The target was a DUF2267 domain-containing protein from Rhodospirillaceae.

Target sequence: MSVTGLRVFDETLQLTHSWLKDLMQRLDWDNRQDAYAALRAVLHALRDRMSVDEAAQLGAQLPMLIRGFYYEGWHPAHKPLKERHKAQFFDHVGREMRRDGNFDPEPVVEAVFELLADRVSVGEIDDIKGLLPAELKALWPA

Starting nanobody, numbered sequentially along the chain: QVQLVESGGGLVQVGGSLRLSCVVSGSIISNYLMGWYRQAPGKRREMVAQILGSGRAHYAGSVKGRFTISRDNAKKTSYLQMNNVKPEDTGVYYCKLISIDVYWGQGTQVTVSS

A model of the two together, with the target as the first chain:
């Protein structure tokens, strides 16, 4: 469907919808806004644990609209964050999603990592995994 | 409707060569990725090689120096040149396309015999 009359805009909308639908299927969720919040939160948690160069390399492989909200609110002067343990990563995700109580971020993080591994180049995924501590690296698909 | 058709599989002797092809039909985005994966009986599907629109390639360690991935953008085709094949290269080889969605071919059998 050509909504904008400009192919590059139509493509990024289609790609973004495809990524969100894929994530919803992995999580068995029916709310697209929740899928958007999950994707955004996990991407921000990753971004903030990367140097500027590392974050830019991942950004270059994201659909244009997803890259937009991946960069939203980024303050690179204080990155990468020193807090790299799994519990801290999960706390970051939970805070960004504004979840209370019994929210378990682990299935969400795993689903987003699966999504990334399926759609981003293998070389980039290997580079990201090389930056992460073992307990976060283990959440990525084999 | 996007379709991937692999070809070029078959029987090859240890140390020999084989060239696989994957042709994409249908509408795809400008900046798509293509890859080759393989699955041996009783094992998980594993990445063999991937090639970006720029021509940059990435290889599994087990095939580096022996296999070469390439692409012909005009024909929407990816190639996997398999040289100096080994028994562990036996399996079903699948083409993967990353476009709007992720697409897989049906696979082509490669059997390495001594």
């Amino acid at each position: 469907m050509s909504v904008t009359g400009l192919r590059v805009f139509d493509e990024t909308l289609q790609l973004t919808h495809s990524w969100l639908k894929d994530l919803m299927q992995r999580l068995d969720w029916d709310n697209r806004q929740d899928a958007y919040a999950a994707l955004r939160a996990v991407l921000h948690a990753l971004r903030d644990r990367m140097s500027v160069d590392e974050a830019a390399q991942l950004g270059a492989q994201l659909p244009m609209l997803i890259r937009g909200f991946y960069y939203e609110g980024w303050h690179p002067a204080h990155k990468p964050l020193k807090e790299r343990h799994k519990a801290q990563f999960f706390d970051h995700v939970g805070r960004e999603m504004r979840r209370d109580g019994n929210f378990d971020p682990e299935p969400v993080v795993e689903a987003v990592f699966e999504l990334l591994a399926d759609r981003v180049s293998v070389g980039e995924i290997d580079d990201i995994k090389g930056l992460l501590p073992a307990e976060l690296k283990a959440l990525w698909p084999a | 409707q996007v379709q991937l058709v692999e070809s070029g599989g078959g029987l090859v002797q240890v140390g020999g060569s084989l060239r696989l092809s994957c042709v994409v039909s249908g509408s795809i985005i400008s900046n798509y990725l293509m890859g080759w994966y393989r699955q041996a009986p009783g094992k998980r599907r594993e990445m063999v090689a991937q090639i970006l629109g720029s021509g940059r390639a990435h290889y599994a360690g087990s095939v580096k120096g022996r296999f070469t991935i390439s692409r012909d953008n005009a024909k929407k085709t990816s190639y996997l040149q398999m040289n100096n094949v080994k028994p562990e290269d036996t399996g079903v080889y699948y083409c993967k396309l990353i476009s709007i969605d992720v697409y897989w071919g049906q696979g082509t059998q490669v059997t390495v015999s001594s």

Nothing was measured in the lab, so every structure and every effect described here was a computed prediction.

## Round 1: I100S

The substitution I100S, in the binder's CDR3, was predicted to diminish binding greatly. I100 had rested against target Q14 and L15, while its backbone formed hydrogen bonds with target S18 and R119. With serine, the binder could not be placed reliably on the target. Serine is small and polar, so the loss of nonpolar bulk against this helix was a likely cause. The starting design was kept.

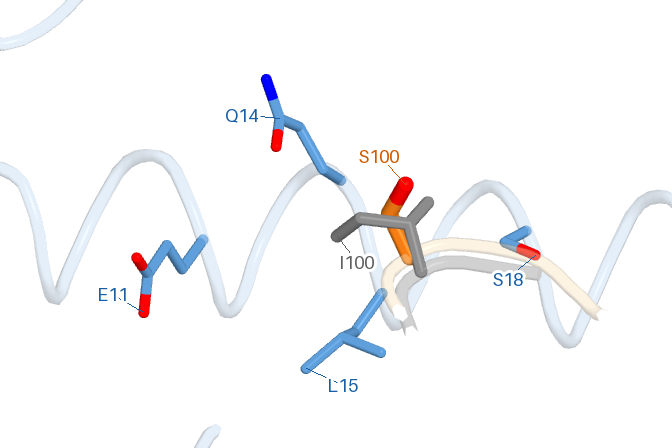
I100S beside target E11, Q14, L15 and S18, with the old side chain in gray, the new one in orange and target residues in blue. Dashes in these pictures mark polar contacts in a single prediction; the text goes by what most predictions agree on, which may be fewer bonds.

## Round 2: K96R

The K96R variant, also in CDR3, was expected to bind more weakly than the starting design. K96 had formed a salt bridge with target D118 and a hydrogen bond to its backbone. Arginine kept both and also packed against D118, but binder V102 lost its own contact with that residue. The broader guanidinium group may have crowded a spot that lysine fitted well. Lysine stayed.

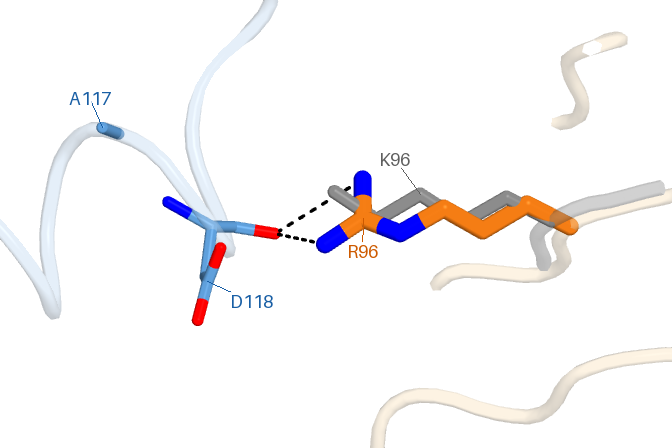
K96R with target A117 and D118.

## Round 3: I98L

Predicted affinity after I98L stood below that of the starting design. Both side chains lay against target R119 from CDR3, but with leucine the salt bridge between binder K96 and target D118 disappeared. Leucine branches one carbon farther from the backbone than isoleucine does, and that change of shape may have disturbed the neighboring residues. The substitution was dropped.

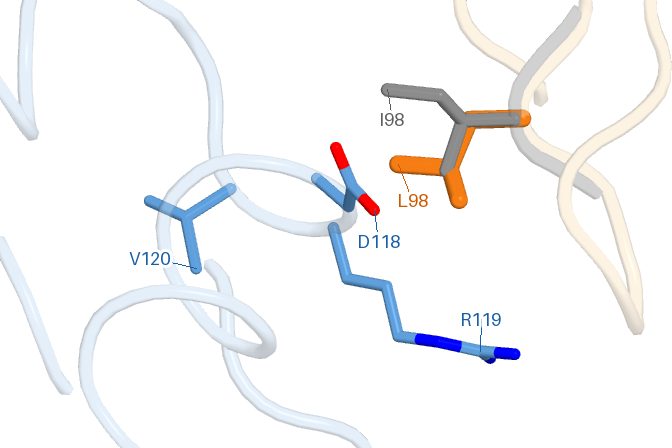
I98L with target D118, R119 and V120.

## Round 4: V102I

V102I lowered the modelled binding. Isoleucine touched target D118 and R119 from CDR3 just as valine had, yet two salt bridges were lost: binder K96 to target D118, and binder D101 to target R119. A single extra methylene seemed enough to unsettle the charged pairs around it. Valine was retained.

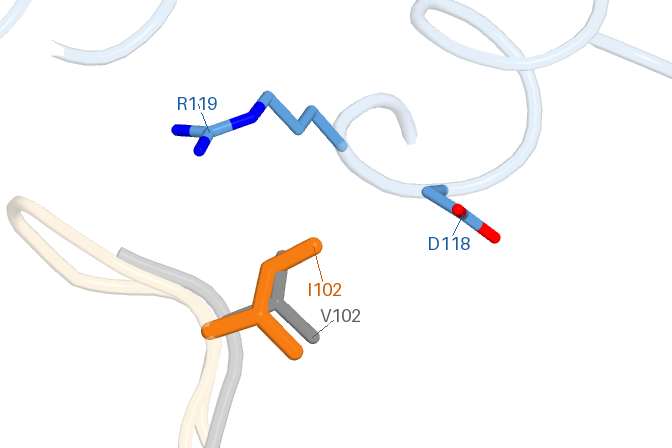
V102I with target D118 and R119.

## Round 5: S30G

The CDR1 variant S30G was predicted to bind far more weakly than the starting design, which remained the best design so far. S30 had only grazed target R7 and E11, yet with glycine no dependable binding arrangement emerged. Such light contacts did not explain so large an effect. Glycine removes the hydroxyl and frees the backbone, so it may have loosened the loop.

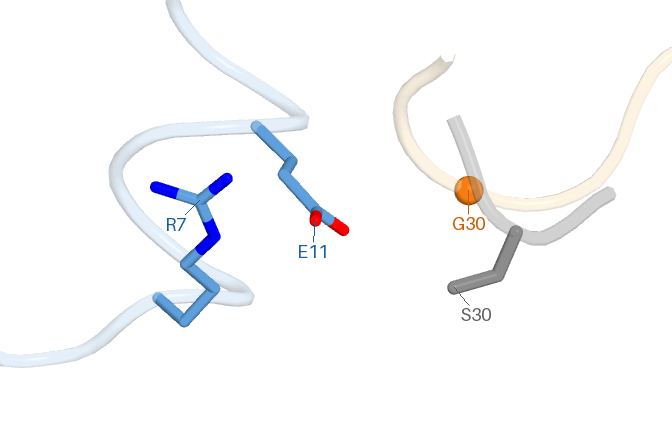
S30G with target R7 and E11.

## Round 6: V102W

Computed affinity after V102W fell far below that of the starting design. Valine had sat against target D118 and R119, whereas the tryptophan variant had no trustworthy placement on the target. Together with round 4, this suggested that added bulk was hard to accommodate beside the salt bridges. The substitution was discarded.

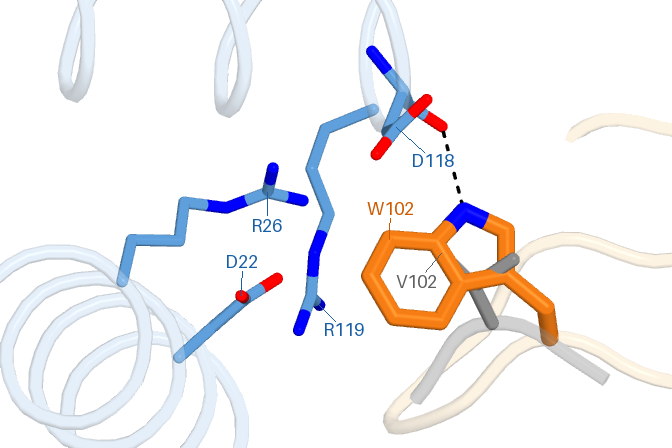
V102W with target D22, R26, D118 and R119.

## Round 7: Q50D

Q50D, in CDR2, was predicted to enhance binding. Q50 had packed against target S121 and V122 and formed a hydrogen bond to the V122 backbone. Aspartate kept that bond and the S121 contact but no longer packed against V122. The contacts alone did not account for the gain, although a short carboxylate may have been a better acceptor for a backbone NH than the longer, more flexible glutamine. This variant became the best design so far.

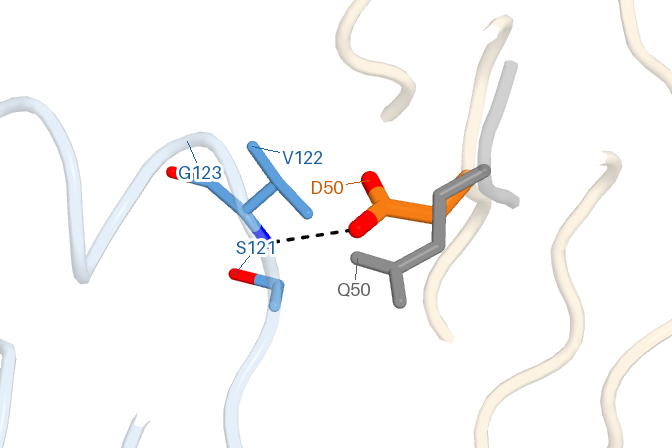
Q50D with target S121, V122 and G123.

## Round 8: I98V

The I98V variant was expected to bind more strongly than the best design so far. Valine preserved the contact with target R119, and binder L52 in CDR2 gained one with target Q61. Unlike the leucine of round 3, valine retains isoleucine's branch next to the backbone, and it is one carbon smaller. That compact shape may have let the binder settle closer. I98V was carried forward together with Q50D.

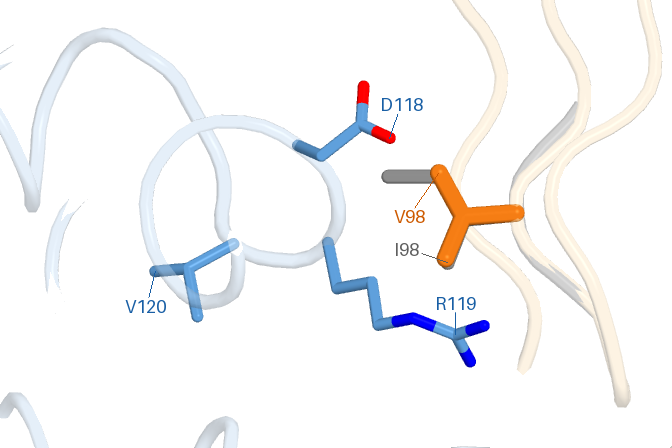
I98V with target D118, R119 and V120.

## Round 9: I29E

Predicted affinity after I29E, in CDR1, lay below that of the best design so far. I29 had packed against target E11 and L15. Glutamate lost L15 and put a negative charge close to E11. Two backbone hydrogen bonds present in the best design so far also vanished, from binder I28 to target R7 and from binder S30 to target E11. Repulsion and the loss of nonpolar contact probably shifted the loop, and isoleucine was kept.

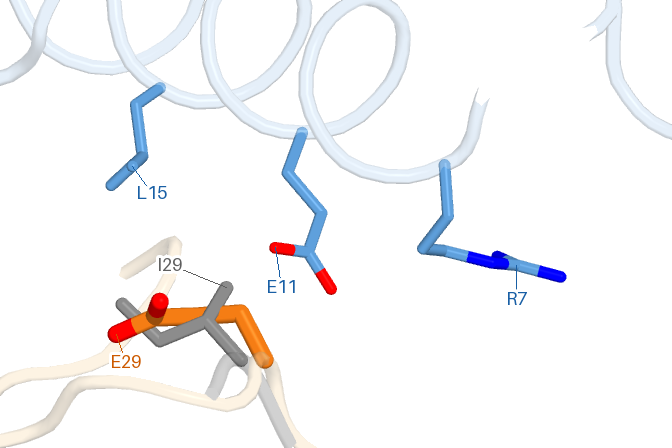
I29E with target R7, E11 and L15.

## Round 10: S54N

S54N left the modelled binding essentially unaffected. Neither serine nor asparagine at this CDR2 position made a lasting contact with the target, so exchanging one small polar group for another presumably had little to act on. The substitution was not adopted.

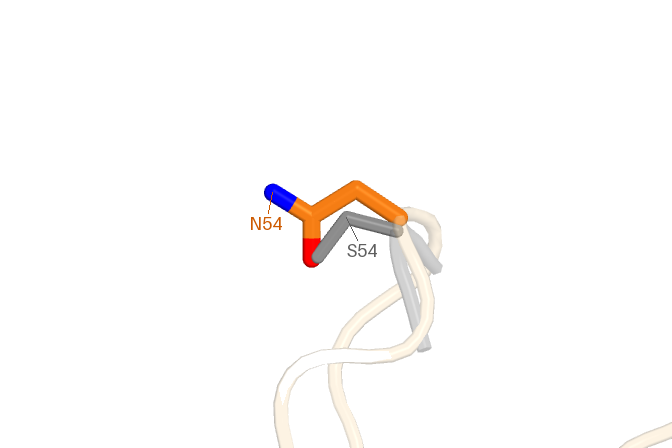
S54N, with no target residue near enough to be drawn.

## Round 11: V102Y

The V102Y variant was predicted to bind more weakly than the best design so far. Tyrosine maintained valine's contacts with target D118 and R119 and added hydrogen bonds to target R26 and D118. However, binder D101 lost its hydrogen bond to target S18. As with isoleucine and tryptophan, a larger residue appeared to fit poorly here, and the new bonds did not compensate. Valine again stayed.

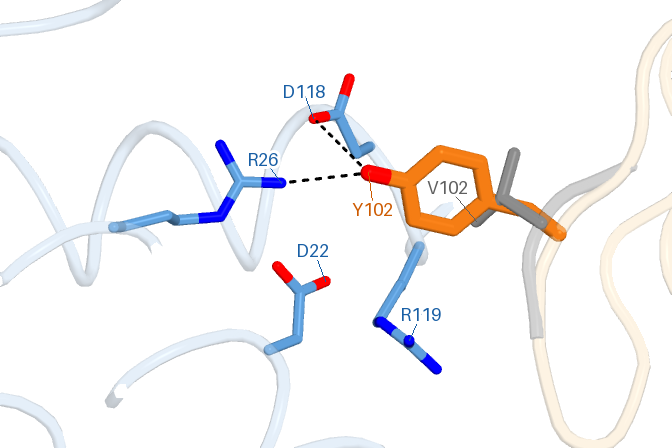
V102Y with target D22, R26, D118 and R119.

## Round 12: L33I

Computed affinity after L33I, in CDR1, stood below that of the best design so far. Leucine and isoleucine both lay against target V120 and S121, so the contacts offered no explanation. Moving the branch toward the backbone may have given a poorer fit to this target loop. Leucine was retained.

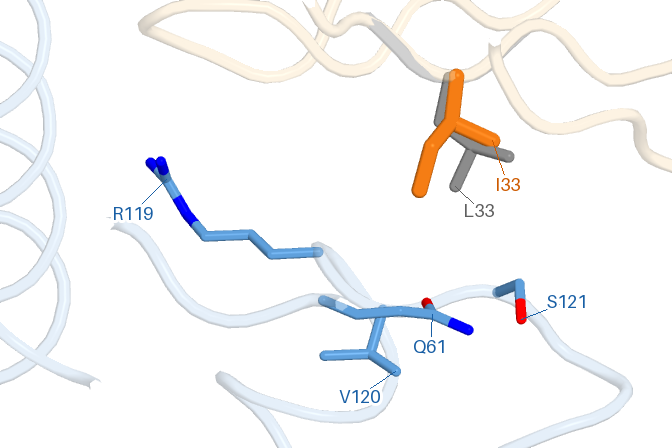
L33I with target Q61, R119, V120 and S121.

## Round 13: H58N

H58N, in CDR2, was predicted to leave binding about the same. Histidine had touched target V122 and G123, while the smaller asparagine reached only G123. The ring's contact with V122 therefore seemed to contribute little. The best design so far was unchanged.

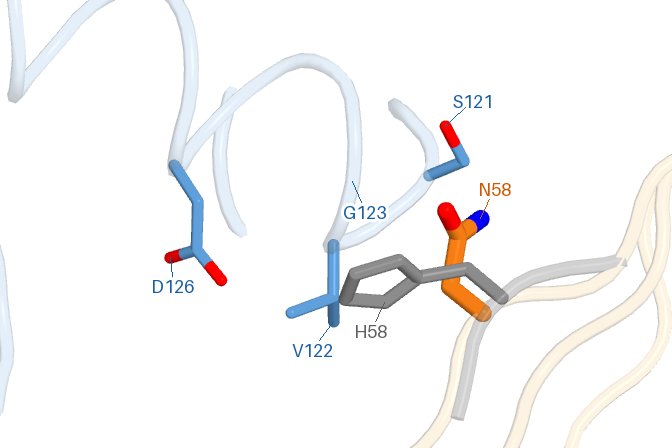
H58N with target S121, V122, G123 and D126.

## Round 14: S99R

The CDR3 variant S99R was expected to bind far more weakly than the best design so far. Serine had only brushed target L15, and arginine brushed L15 and R119. The larger changes were in CDR1, where binder I28 and S30 lost their backbone hydrogen bonds to target R7 and E11, and binder I29 came away from L15. The long, positive side chain may have pushed that loop off the target helix. Serine was kept.

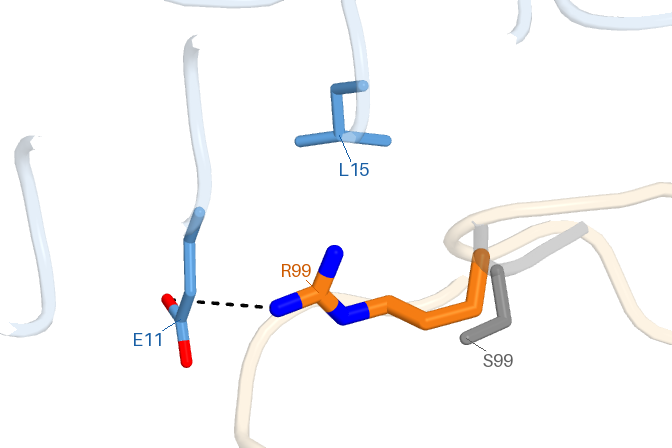
S99R with target E11 and L15.

## Round 15: I100L

Predicted affinity after I100L was about level with that of the best design so far. Leucine reproduced the packing against target Q14 and L15 and the backbone hydrogen bonds to target S18 and R119. Set beside the serine of round 1, this suggested that nonpolar bulk mattered here more than the exact branching. Isoleucine remained in place.

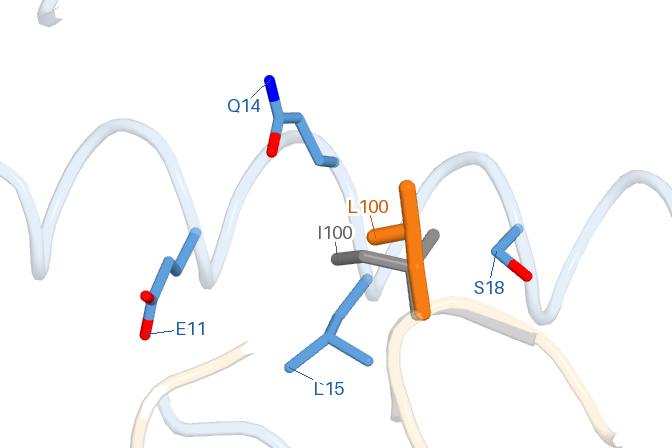
I100L with target E11, Q14, L15 and S18.

## Round 16: H58T

H58T made little difference to the modelled binding. Like asparagine, threonine kept the contact with target G123 and gave up histidine's contact with V122, which again pointed to a tolerant position. The substitution was not carried forward.

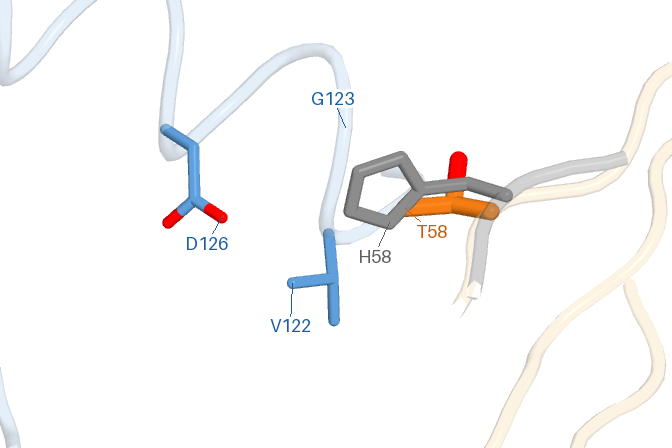
H58T with target V122, G123 and D126.

## The resulting design and the target's preferences

The best design overall came from round 8 and carried Q50D and I98V. It was predicted to bind far better than the starting design, and its interface was modelled with confidence.

Final sequence: QVQLVESGGGLVQVGGSLRLSCVVSGSIISNYLMGWYRQAPGKRREMVADILGSGRAHYAGSVKGRFTISRDNAKKTSYLQMNNVKPEDTGVYYCKLVSIDVYWGQGTQVTVSS

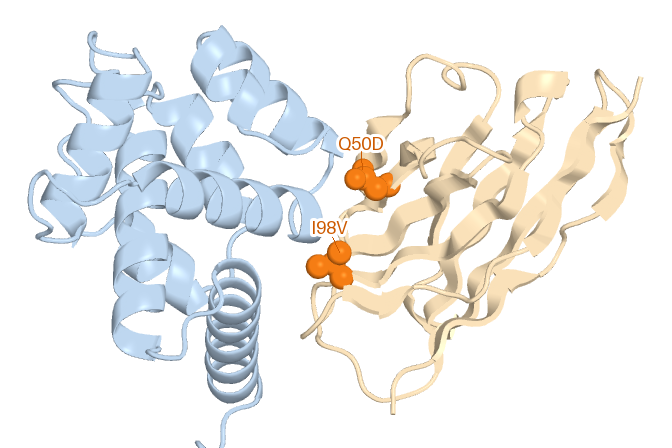
The whole final complex, with the target in pale blue, the binder in pale orange and the side chains that differ from the start as orange spheres.

Around target D118 and R119, the predictions favored a close-fitting CDR3. Binder K96 paired with D118, and binder D101 paired with R119 while forming a hydrogen bond to target S18. Lysine did better than arginine at 96, and compact valines did best at 98 and 102.

Along the target helix bearing R7, E11, Q14 and L15, they favored nonpolar side chains at binder positions 29 and 100, with isoleucine or leucine serving at 100. Serine was preferred at both 30 and 99, probably because it left CDR1 positioned for its hydrogen bonds to R7 and E11.

At target V120 to G123, they favored leucine at binder position 33 and aspartate at 50, bonded to the V122 backbone. Binder M47 and L52 also packed against this stretch but were never varied. Positions 54 and 58 tolerated the small polar replacements tried.

The predictions argued against a negative charge at binder position 29, glycine at 30, arginine at 99, a small polar residue at 100 and anything bulkier than valine at 102. They also disfavored substitutions that added a contact at the cost of the existing salt bridges and hydrogen bonds.